The target was SdhE, an FAD assembly factor from Anaplasmataceae. Its site was a largely helical surface, which a 115-residue nanobody (VHH) contacted mainly through its three CDR loops.

Target sequence: MNELLVKRKKLLYRSLHRGCKEMDIILGNFASHYIHLLSSEDIDKYETIVSTNDHQLYKYIIGQDPIPQYLDNSIMKNIISFNESLVRSKLLA

Starting nanobody: QLQLVESGGGLVQAGGSMRLSCAASRNIRYYVMGWHRQAPGKQRELVAKILGDVIMYADSVKGRFTISRDNTKNTVYLQMNSLKVEDTAVYYCAAERPGTLYEYWGQGTQVTVSS

Structure prediction before any mutation:
């Protein structure tokens, strides 16, 4: 319990502090909404994604490059869908 | 502003089912919609969230509760199956725009599960 809580806090922090503005926004907002609903299995998937190079990860998320097999999971699909909605929400504001 | 009105709560026996509805006053297509609940004397807790195809549940309700939405009716649903006495709470509908933390809340609907 405490170990998983600590891992969630660390991943939220890493999501908000990427050093790349686009990735701060995408991962920071995704984690802010969902980090507490991710199971331990989902957290492991998210950690793998968060540990990926920002330049490559951004290209995967916006569909510029194909997603490699080791990132092709339900959490990655959720991030892509979330980003599409995030972009549409800002355009409609 | 966005207004949210919950309905469908009431009394149900343990093991039973109930569906809650949350009617929104405007288009909710790009909102993160969610259900929260607050049992007497406890803090409000997140139950489920939905945005487009992104659906996630609290561990305590996985496999028993289903969140869904009907964009043509601007309505979000919470189907609650296999209800337990522990599910007794006031259930609140919430809406957030992605990229903000500004939340809209309904007034809540009481769900009481009797043994």
């Amino acid at each position: 319990m405490n170990e998983l809580l600590v891992k969630r806090k660390k991943l939220l922090y890493r999501s908000l502090h990427r050093g790349c503005k686009e990735m701060d926004i995408i991962l920071g907002n995704f984690a802010s909404h969902y980090i507490h609903l991710l199971s331990s299995e989902d957290i492991d998937k998210y950690e793998t994604i968060v540990s990926t190079n920002d330049h490559q990860l951004y290209k995967y998320i916006i569909g510029q490059d194909p997603i490699p097999q080791y990132l092709d999971n339900s959490i990655m699909k959720n991030i892509i869908s979330f980003n599409e909605s995030l972009v549409r929400s800002k355009l409609l504001a | 502003q966005l207004q949210l009105v919950e309905s469908g709560g009431g009394l149900v026996q343990a093991g039973g089912s109930m569906r809650l509805s949350c009617a929104a006053s405007r288009n909710i297509r790009y909102y993160v919609m969610g259900w929260h609940r607050q049992a007497p004397g406890k803090q409000r807790e997140l139950v489920a969230k939905i945005l487009g195809d992104v659906i996630m549940y609290a561990d305590s309700v996985k496999g028993r509760f289903t969140i869904s939405r009907d964009n043509t009716k601007n309505t979000v649903y919470l189907q609650m199956n296999s209800l337990k006495v522990e599910d007794t709470a006031v259930y609140y509908c919430a809406a957030e725009r992605p990229g903000t933390l500004y939340e809209y809340w309904g007034q809540g609907t009481q769900v009481t599960v009797s043994s």

Every structure and outcome here reflects a model's prediction rather than a laboratory measurement. Residues are numbered sequentially along each chain, not by an antibody scheme. Each round edited the running best, initially the starting nanobody.

## Round 1: R97F/P98T

In CDR3, R97 hydrogen-bonded to target S89, and P98 rested on target F82, L86 and S89. Relative to the running best, R97F/P98T was predicted to disfavor complex formation. The variant could not be placed reliably on the target. Lost hydrogen bonds or altered loop shape may have contributed, but the two edits could not be separated.

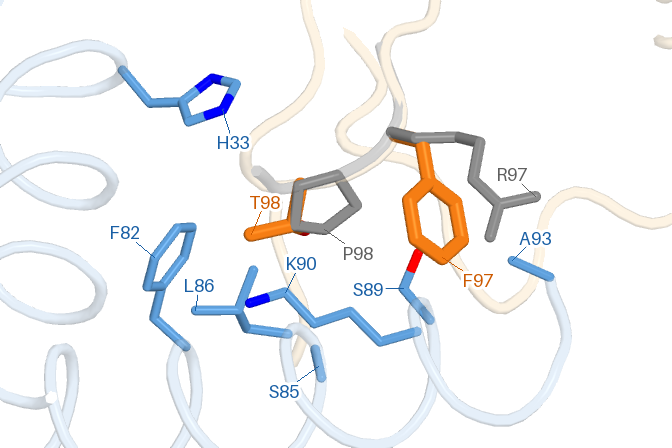
R97F/P98T laid onto the earlier pose, with old side chains gray, new ones orange and target residues, including F82, L86 and S89, blue. Dashes in these pictures mark polar contacts in a single prediction; the discussion ignores those that don't recur across predictions.

## Round 2: Y57M

Y57 in CDR2 only grazed target L37. Y57M yielded a binder expected to grip the target more firmly, and it became the running best. Methionine also only grazed L37, and binder R97 lost its hydrogen bond to the backbone of target S89, so the contacts did not explain the gain.

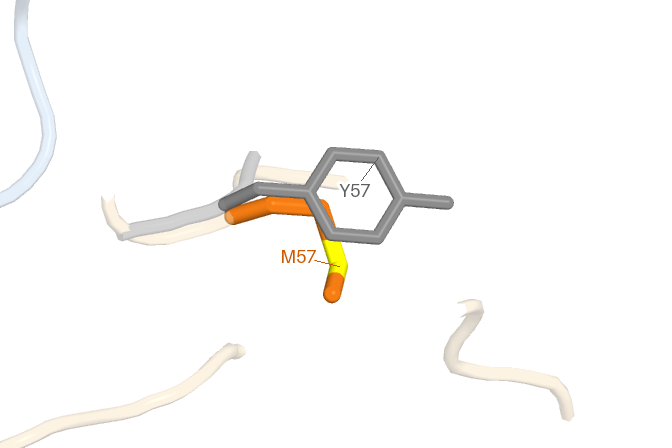
Y57M, with no target residue near enough to be drawn.

## Round 3: R97I

R97 in CDR3 now made only marginal contact with target H33 and A93. In the predictions, R97I underperformed the running best by a wide margin. No dependable binding geometry emerged. Such slight contacts did not account for the loss, although a β-branched, nonpolar residue might have disturbed the loop.

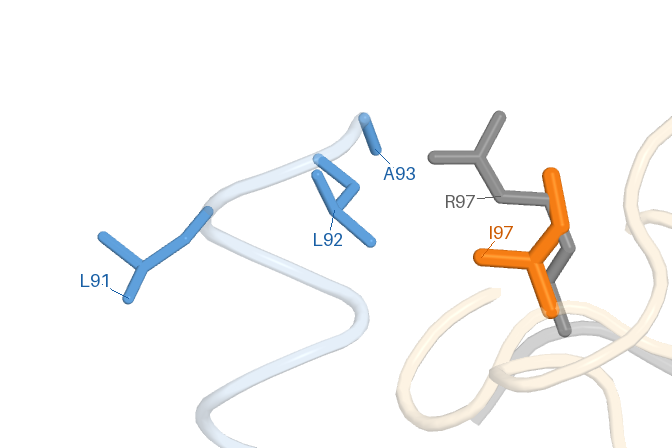
R97I near target L91, L92 and A93.

## Round 4: P98W

P98 in CDR3 lay against target L86. The P98W variant was modelled as binding far less strongly than the running best. Its position on the target was uncertain. The indole was plausibly too bulky for the space between the loop and the target helix.

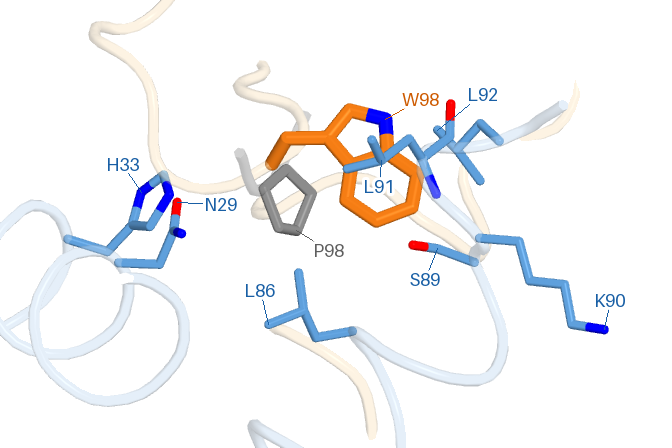
P98W laid onto the earlier pose, with target residues including H33, L86 and S89.

## Round 5: K49L/P98A

K49 in CDR2 hydrogen-bonded to the backbone of target H33 and lay along Y34 and L37, while P98 in CDR3 met target L86. K49L/P98A made predicted binding worse. The complex was too uncertain to assign contacts. A leucine side chain cannot donate a hydrogen bond and alanine offers less surface than proline, so either edit could have been responsible.

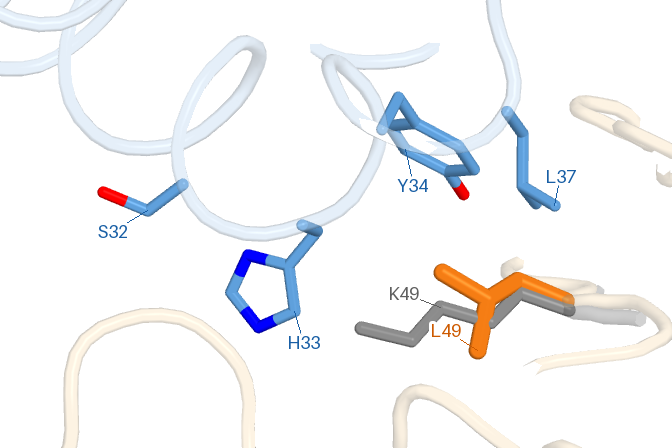
K49L beside target S32, H33, Y34 and L37.

## Round 6: I50T

I50 in CDR2 had no consistent contact with the target. I50T was predicted to weaken binding relative to the running best. No clear pose was found. The effect was presumably indirect, perhaps because a smaller, more polar side chain gave less support to the neighboring binder residues K49 and L51.

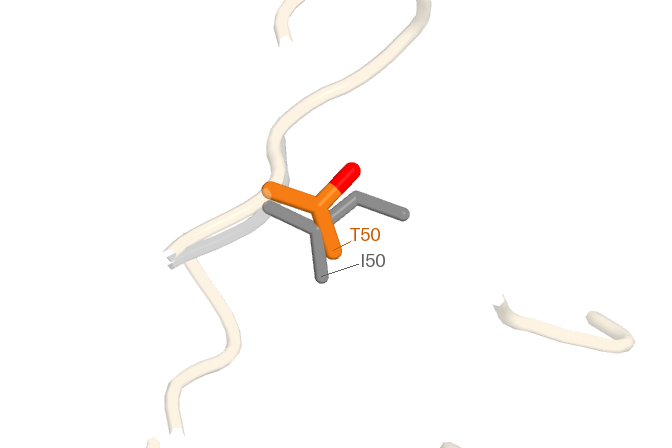
I50T, with no target residue within drawing distance.

## Round 7: V54N

V54 in CDR2 nestled among target Y34, N78, S81 and F82. Relative to the running best, V54N was computed to strongly disfavor complex formation. The variant had no well-defined placement. An amide probably suited this partly aromatic patch poorly, since burying it is costly unless it finds hydrogen-bond partners.

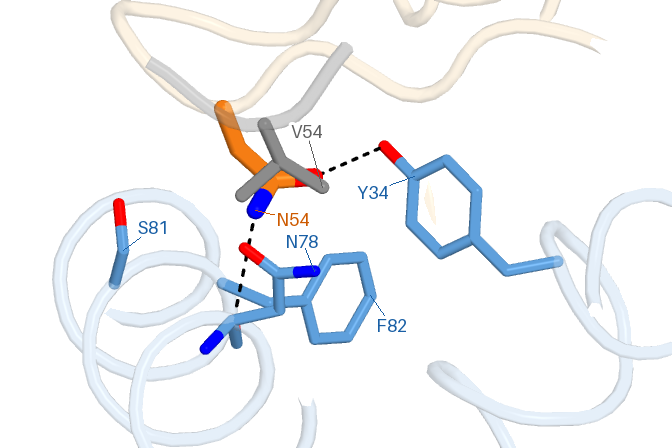
V54N among target Y34, N78, S81 and F82.

## Round 8: M56W

M56 in CDR2 reached into a mostly hydrophobic cluster of target F30, Y34, L37, L38 and N78. M56W yielded a binder expected to grip far less firmly than the running best. No trustworthy pose resulted. Flexible methionine could probably follow the contours of this cluster where a large, rigid ring could not.

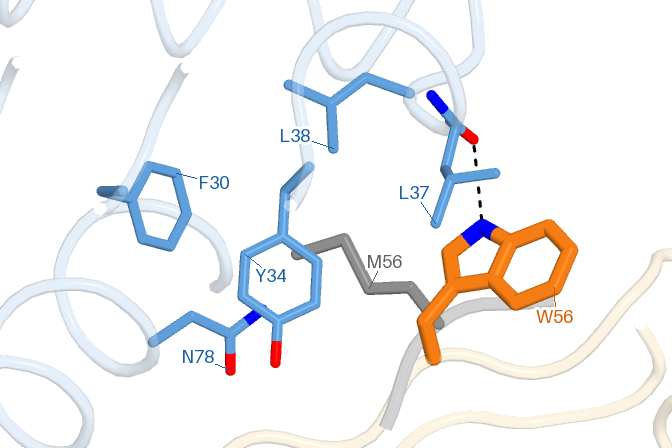
M56W with target F30, Y34, L37, L38 and N78.

## Round 9: Y30W

Y30 in CDR1 leaned on target R88, S89 and L92. In the predictions, Y30W roughly matched the running best, and it was not kept. Tryptophan retained those contacts and also reached target S85, suggesting that extra aromatic surface here was tolerated but brought little benefit.

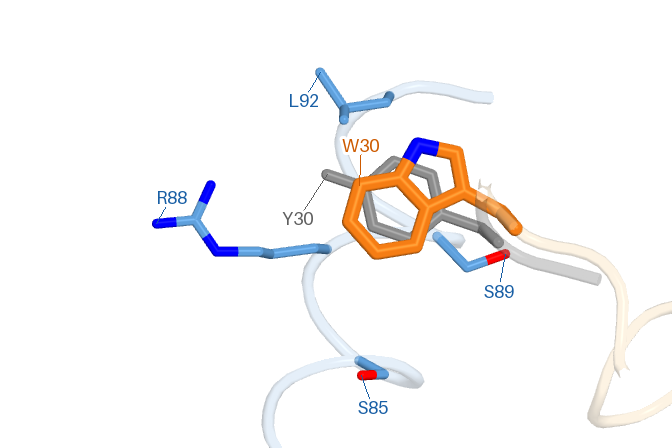
Y30W against target S85, R88, S89 and L92.

## Round 10: L51I

L51 in CDR2 sat against target F82 and S85. The L51I variant was modelled as binding less strongly than the running best. Its contacts could not be established. Because the two residues share size and hydrophobicity, shape was the likely cause: isoleucine branches nearer the backbone.

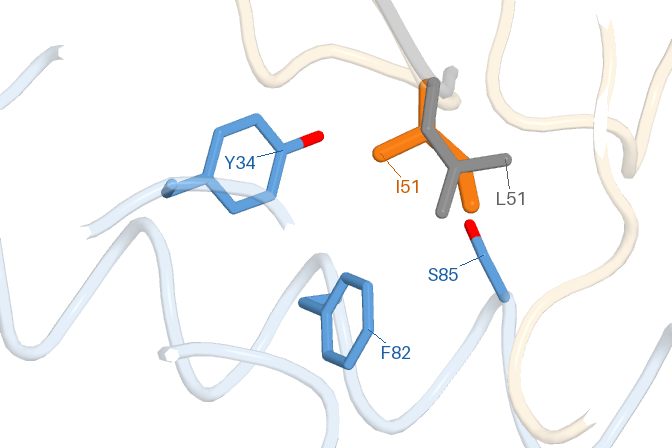
L51I near target Y34, F82 and S85.

## Round 11: P98I

P98 in CDR3 still rested on target L86. P98I made predicted binding better and was carried forward. Isoleucine covered target F82, S85 and L86, and binder V32 gained contact with target Y34. A medium-sized aliphatic side chain apparently filled this surface better than proline, without the bulk of tryptophan.

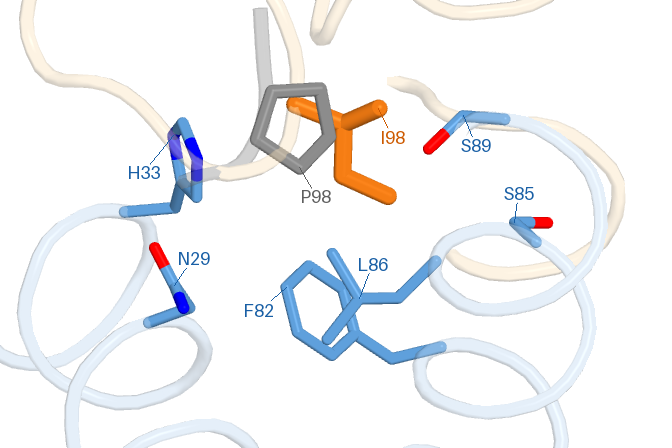
P98I with target residues including F82, S85 and L86.

## Round 12: V54G/G99A

V54 in CDR2 contacted target Y34, N78 and S81, whereas G99 in CDR3 merely skimmed target N29, H33 and L86. V54G/G99A was predicted to weaken binding greatly. No reliable complex was obtained. Removing the valine side chain was the likelier cause, given the V54N result, although neither edit was tested alone.

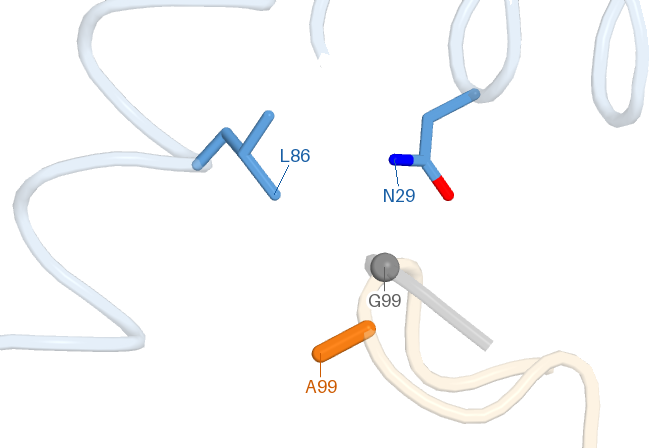
G99A laid onto the earlier pose, near target N29 and L86.

## Round 13: D53K/M57Y

In CDR2, D53 lightly brushed target S81, as M57 did target L37. D53K/M57Y, which restored the original tyrosine, was computed to favor complex formation and became the running best. Both new residues remained just as peripheral, leaving the gain unexplained by contacts. The charge reversal may have mattered, since methionine had earlier been preferred at position 57, but it was not isolated.

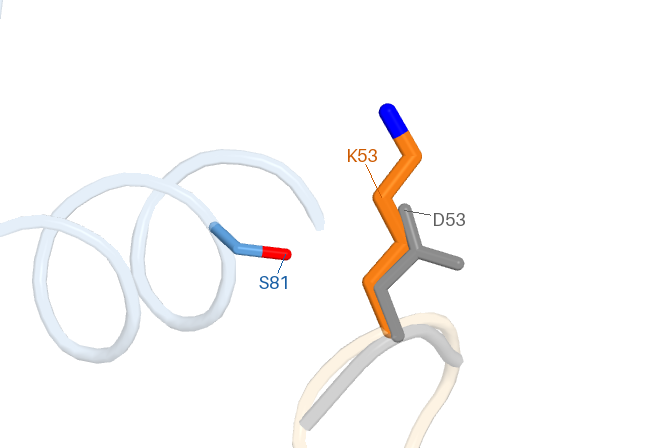
D53K beside target S81.

## Round 14: Y57W

The restored Y57 in CDR2 again scarcely reached target L37. Y57W yielded a binder expected to grip less firmly than the running best. Tryptophan made the same faint contact, so the interface offered no clear reason for the decline.

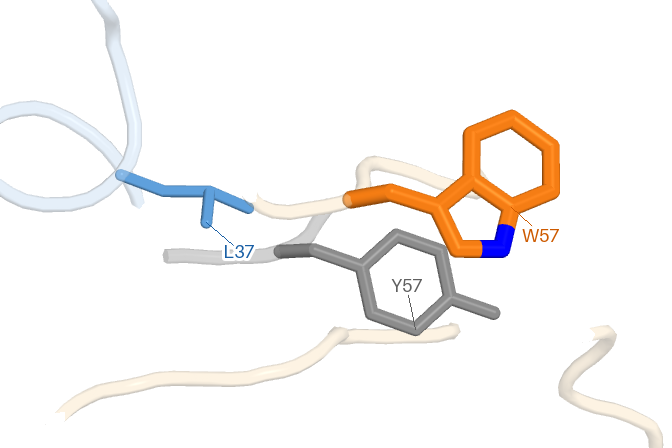
Y57W beside target L37.

## Round 15: M56W

M56 in CDR2 still contacted target F30, Y34, L37, L38 and N78 when M56W was tried on the updated design. Its predicted performance fell far short of the running best. Once more the pose was unresolved, supporting the inference that tryptophan fitted this cluster poorly in either background.

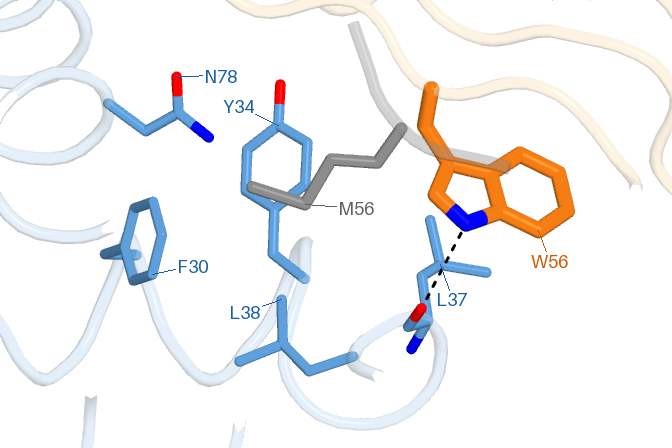
M56W among target F30, Y34, L37, L38 and N78.

## Round 16: A58V

A58 in CDR2 made glancing contact with target L37. The A58V variant was modelled as binding about as strongly as the running best and was not retained. Valine likewise hardly met L37, so its added bulk probably lay outside the interface.

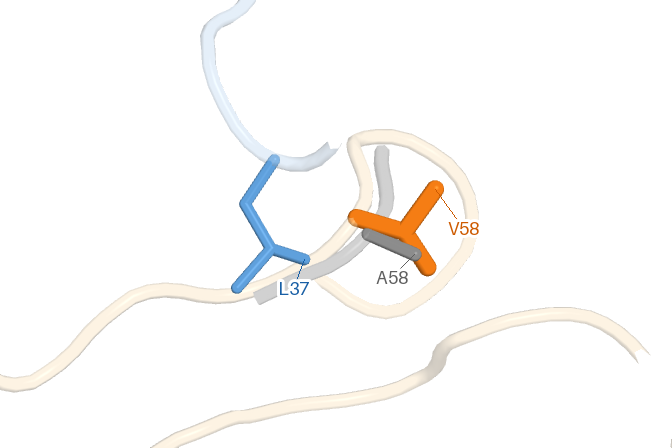
A58V near target L37.

## Round 17: Y30D/G99A

Y30 in CDR1 lay against target R88, S89 and L92, and G99 in CDR3 grazed target N29, H33 and L86. Y30D/G99A made predicted binding better, and both edits were kept. D30 formed a salt bridge with target R88 and still contacted S89, while A99 only brushed target N29 and L86. Binder R29 gained contact with target R88, and the backbone of binder I98 gained a hydrogen bond to target H33. Charge pairing and a subtle adjustment of CDR3 were both plausible causes, so neither edit could take sole credit.

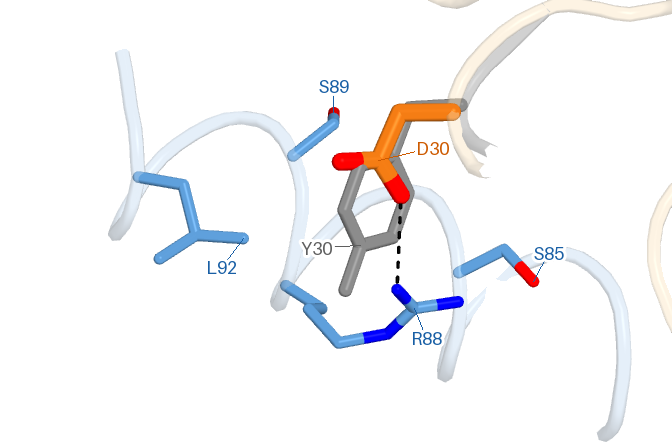
Y30D with target S85, R88, S89 and L92.

## The final design and what the predictions favored

The best design overall came from round 17 and was predicted to bind far better than the start. It carried Y30D/D53K/P98I/G99A, with position 57 returned to tyrosine.

Final nanobody: QLQLVESGGGLVQAGGSMRLSCAASRNIRDYVMGWHRQAPGKQRELVAKILGKVIMYADSVKGRFTISRDNTKNTVYLQMNSLKVEDTAVYYCAAERIATLYEYWGQGTQVTVSS

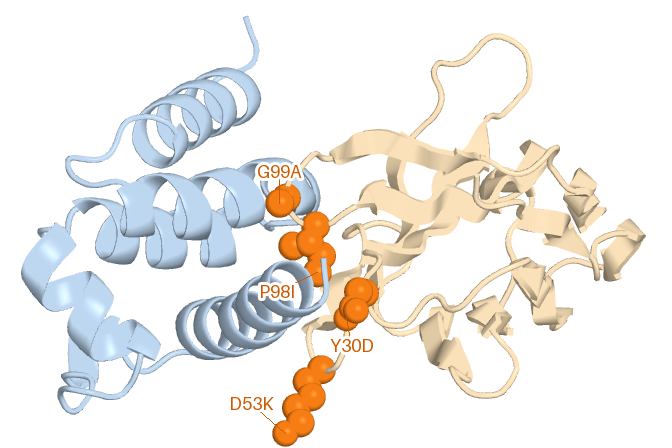
The final complex, with the target pale blue, the binder pale orange and side chains that differ from the start as orange spheres.

The predictions favored closely fitted, medium-sized nonpolar side chains at the center of the interface. These were binder M56 against target F30, Y34, L37 and L38, binder V54 against target Y34 and F82, binder L51 against target F82 and S85, and binder I98 across target F82, S85 and L86.

Polar contacts flanked this core. Target H33 formed hydrogen bonds with binder K49, E96 and the CDR3 backbone. Near target R88, binder position 30 accepted either aromatic residue tried, but the best design placed aspartate there, together with alanine at 99. Binder positions 53, 57 and 58 were peripheral, and their contacts gave little guidance.

The predictions argued against tryptophan at binder positions 56, 57 and 98, asparagine and probably glycine at 54, and isoleucine at 51. They also favored keeping binder I50 and R97, whose replacements were costly even though those residues made little direct contact with the target.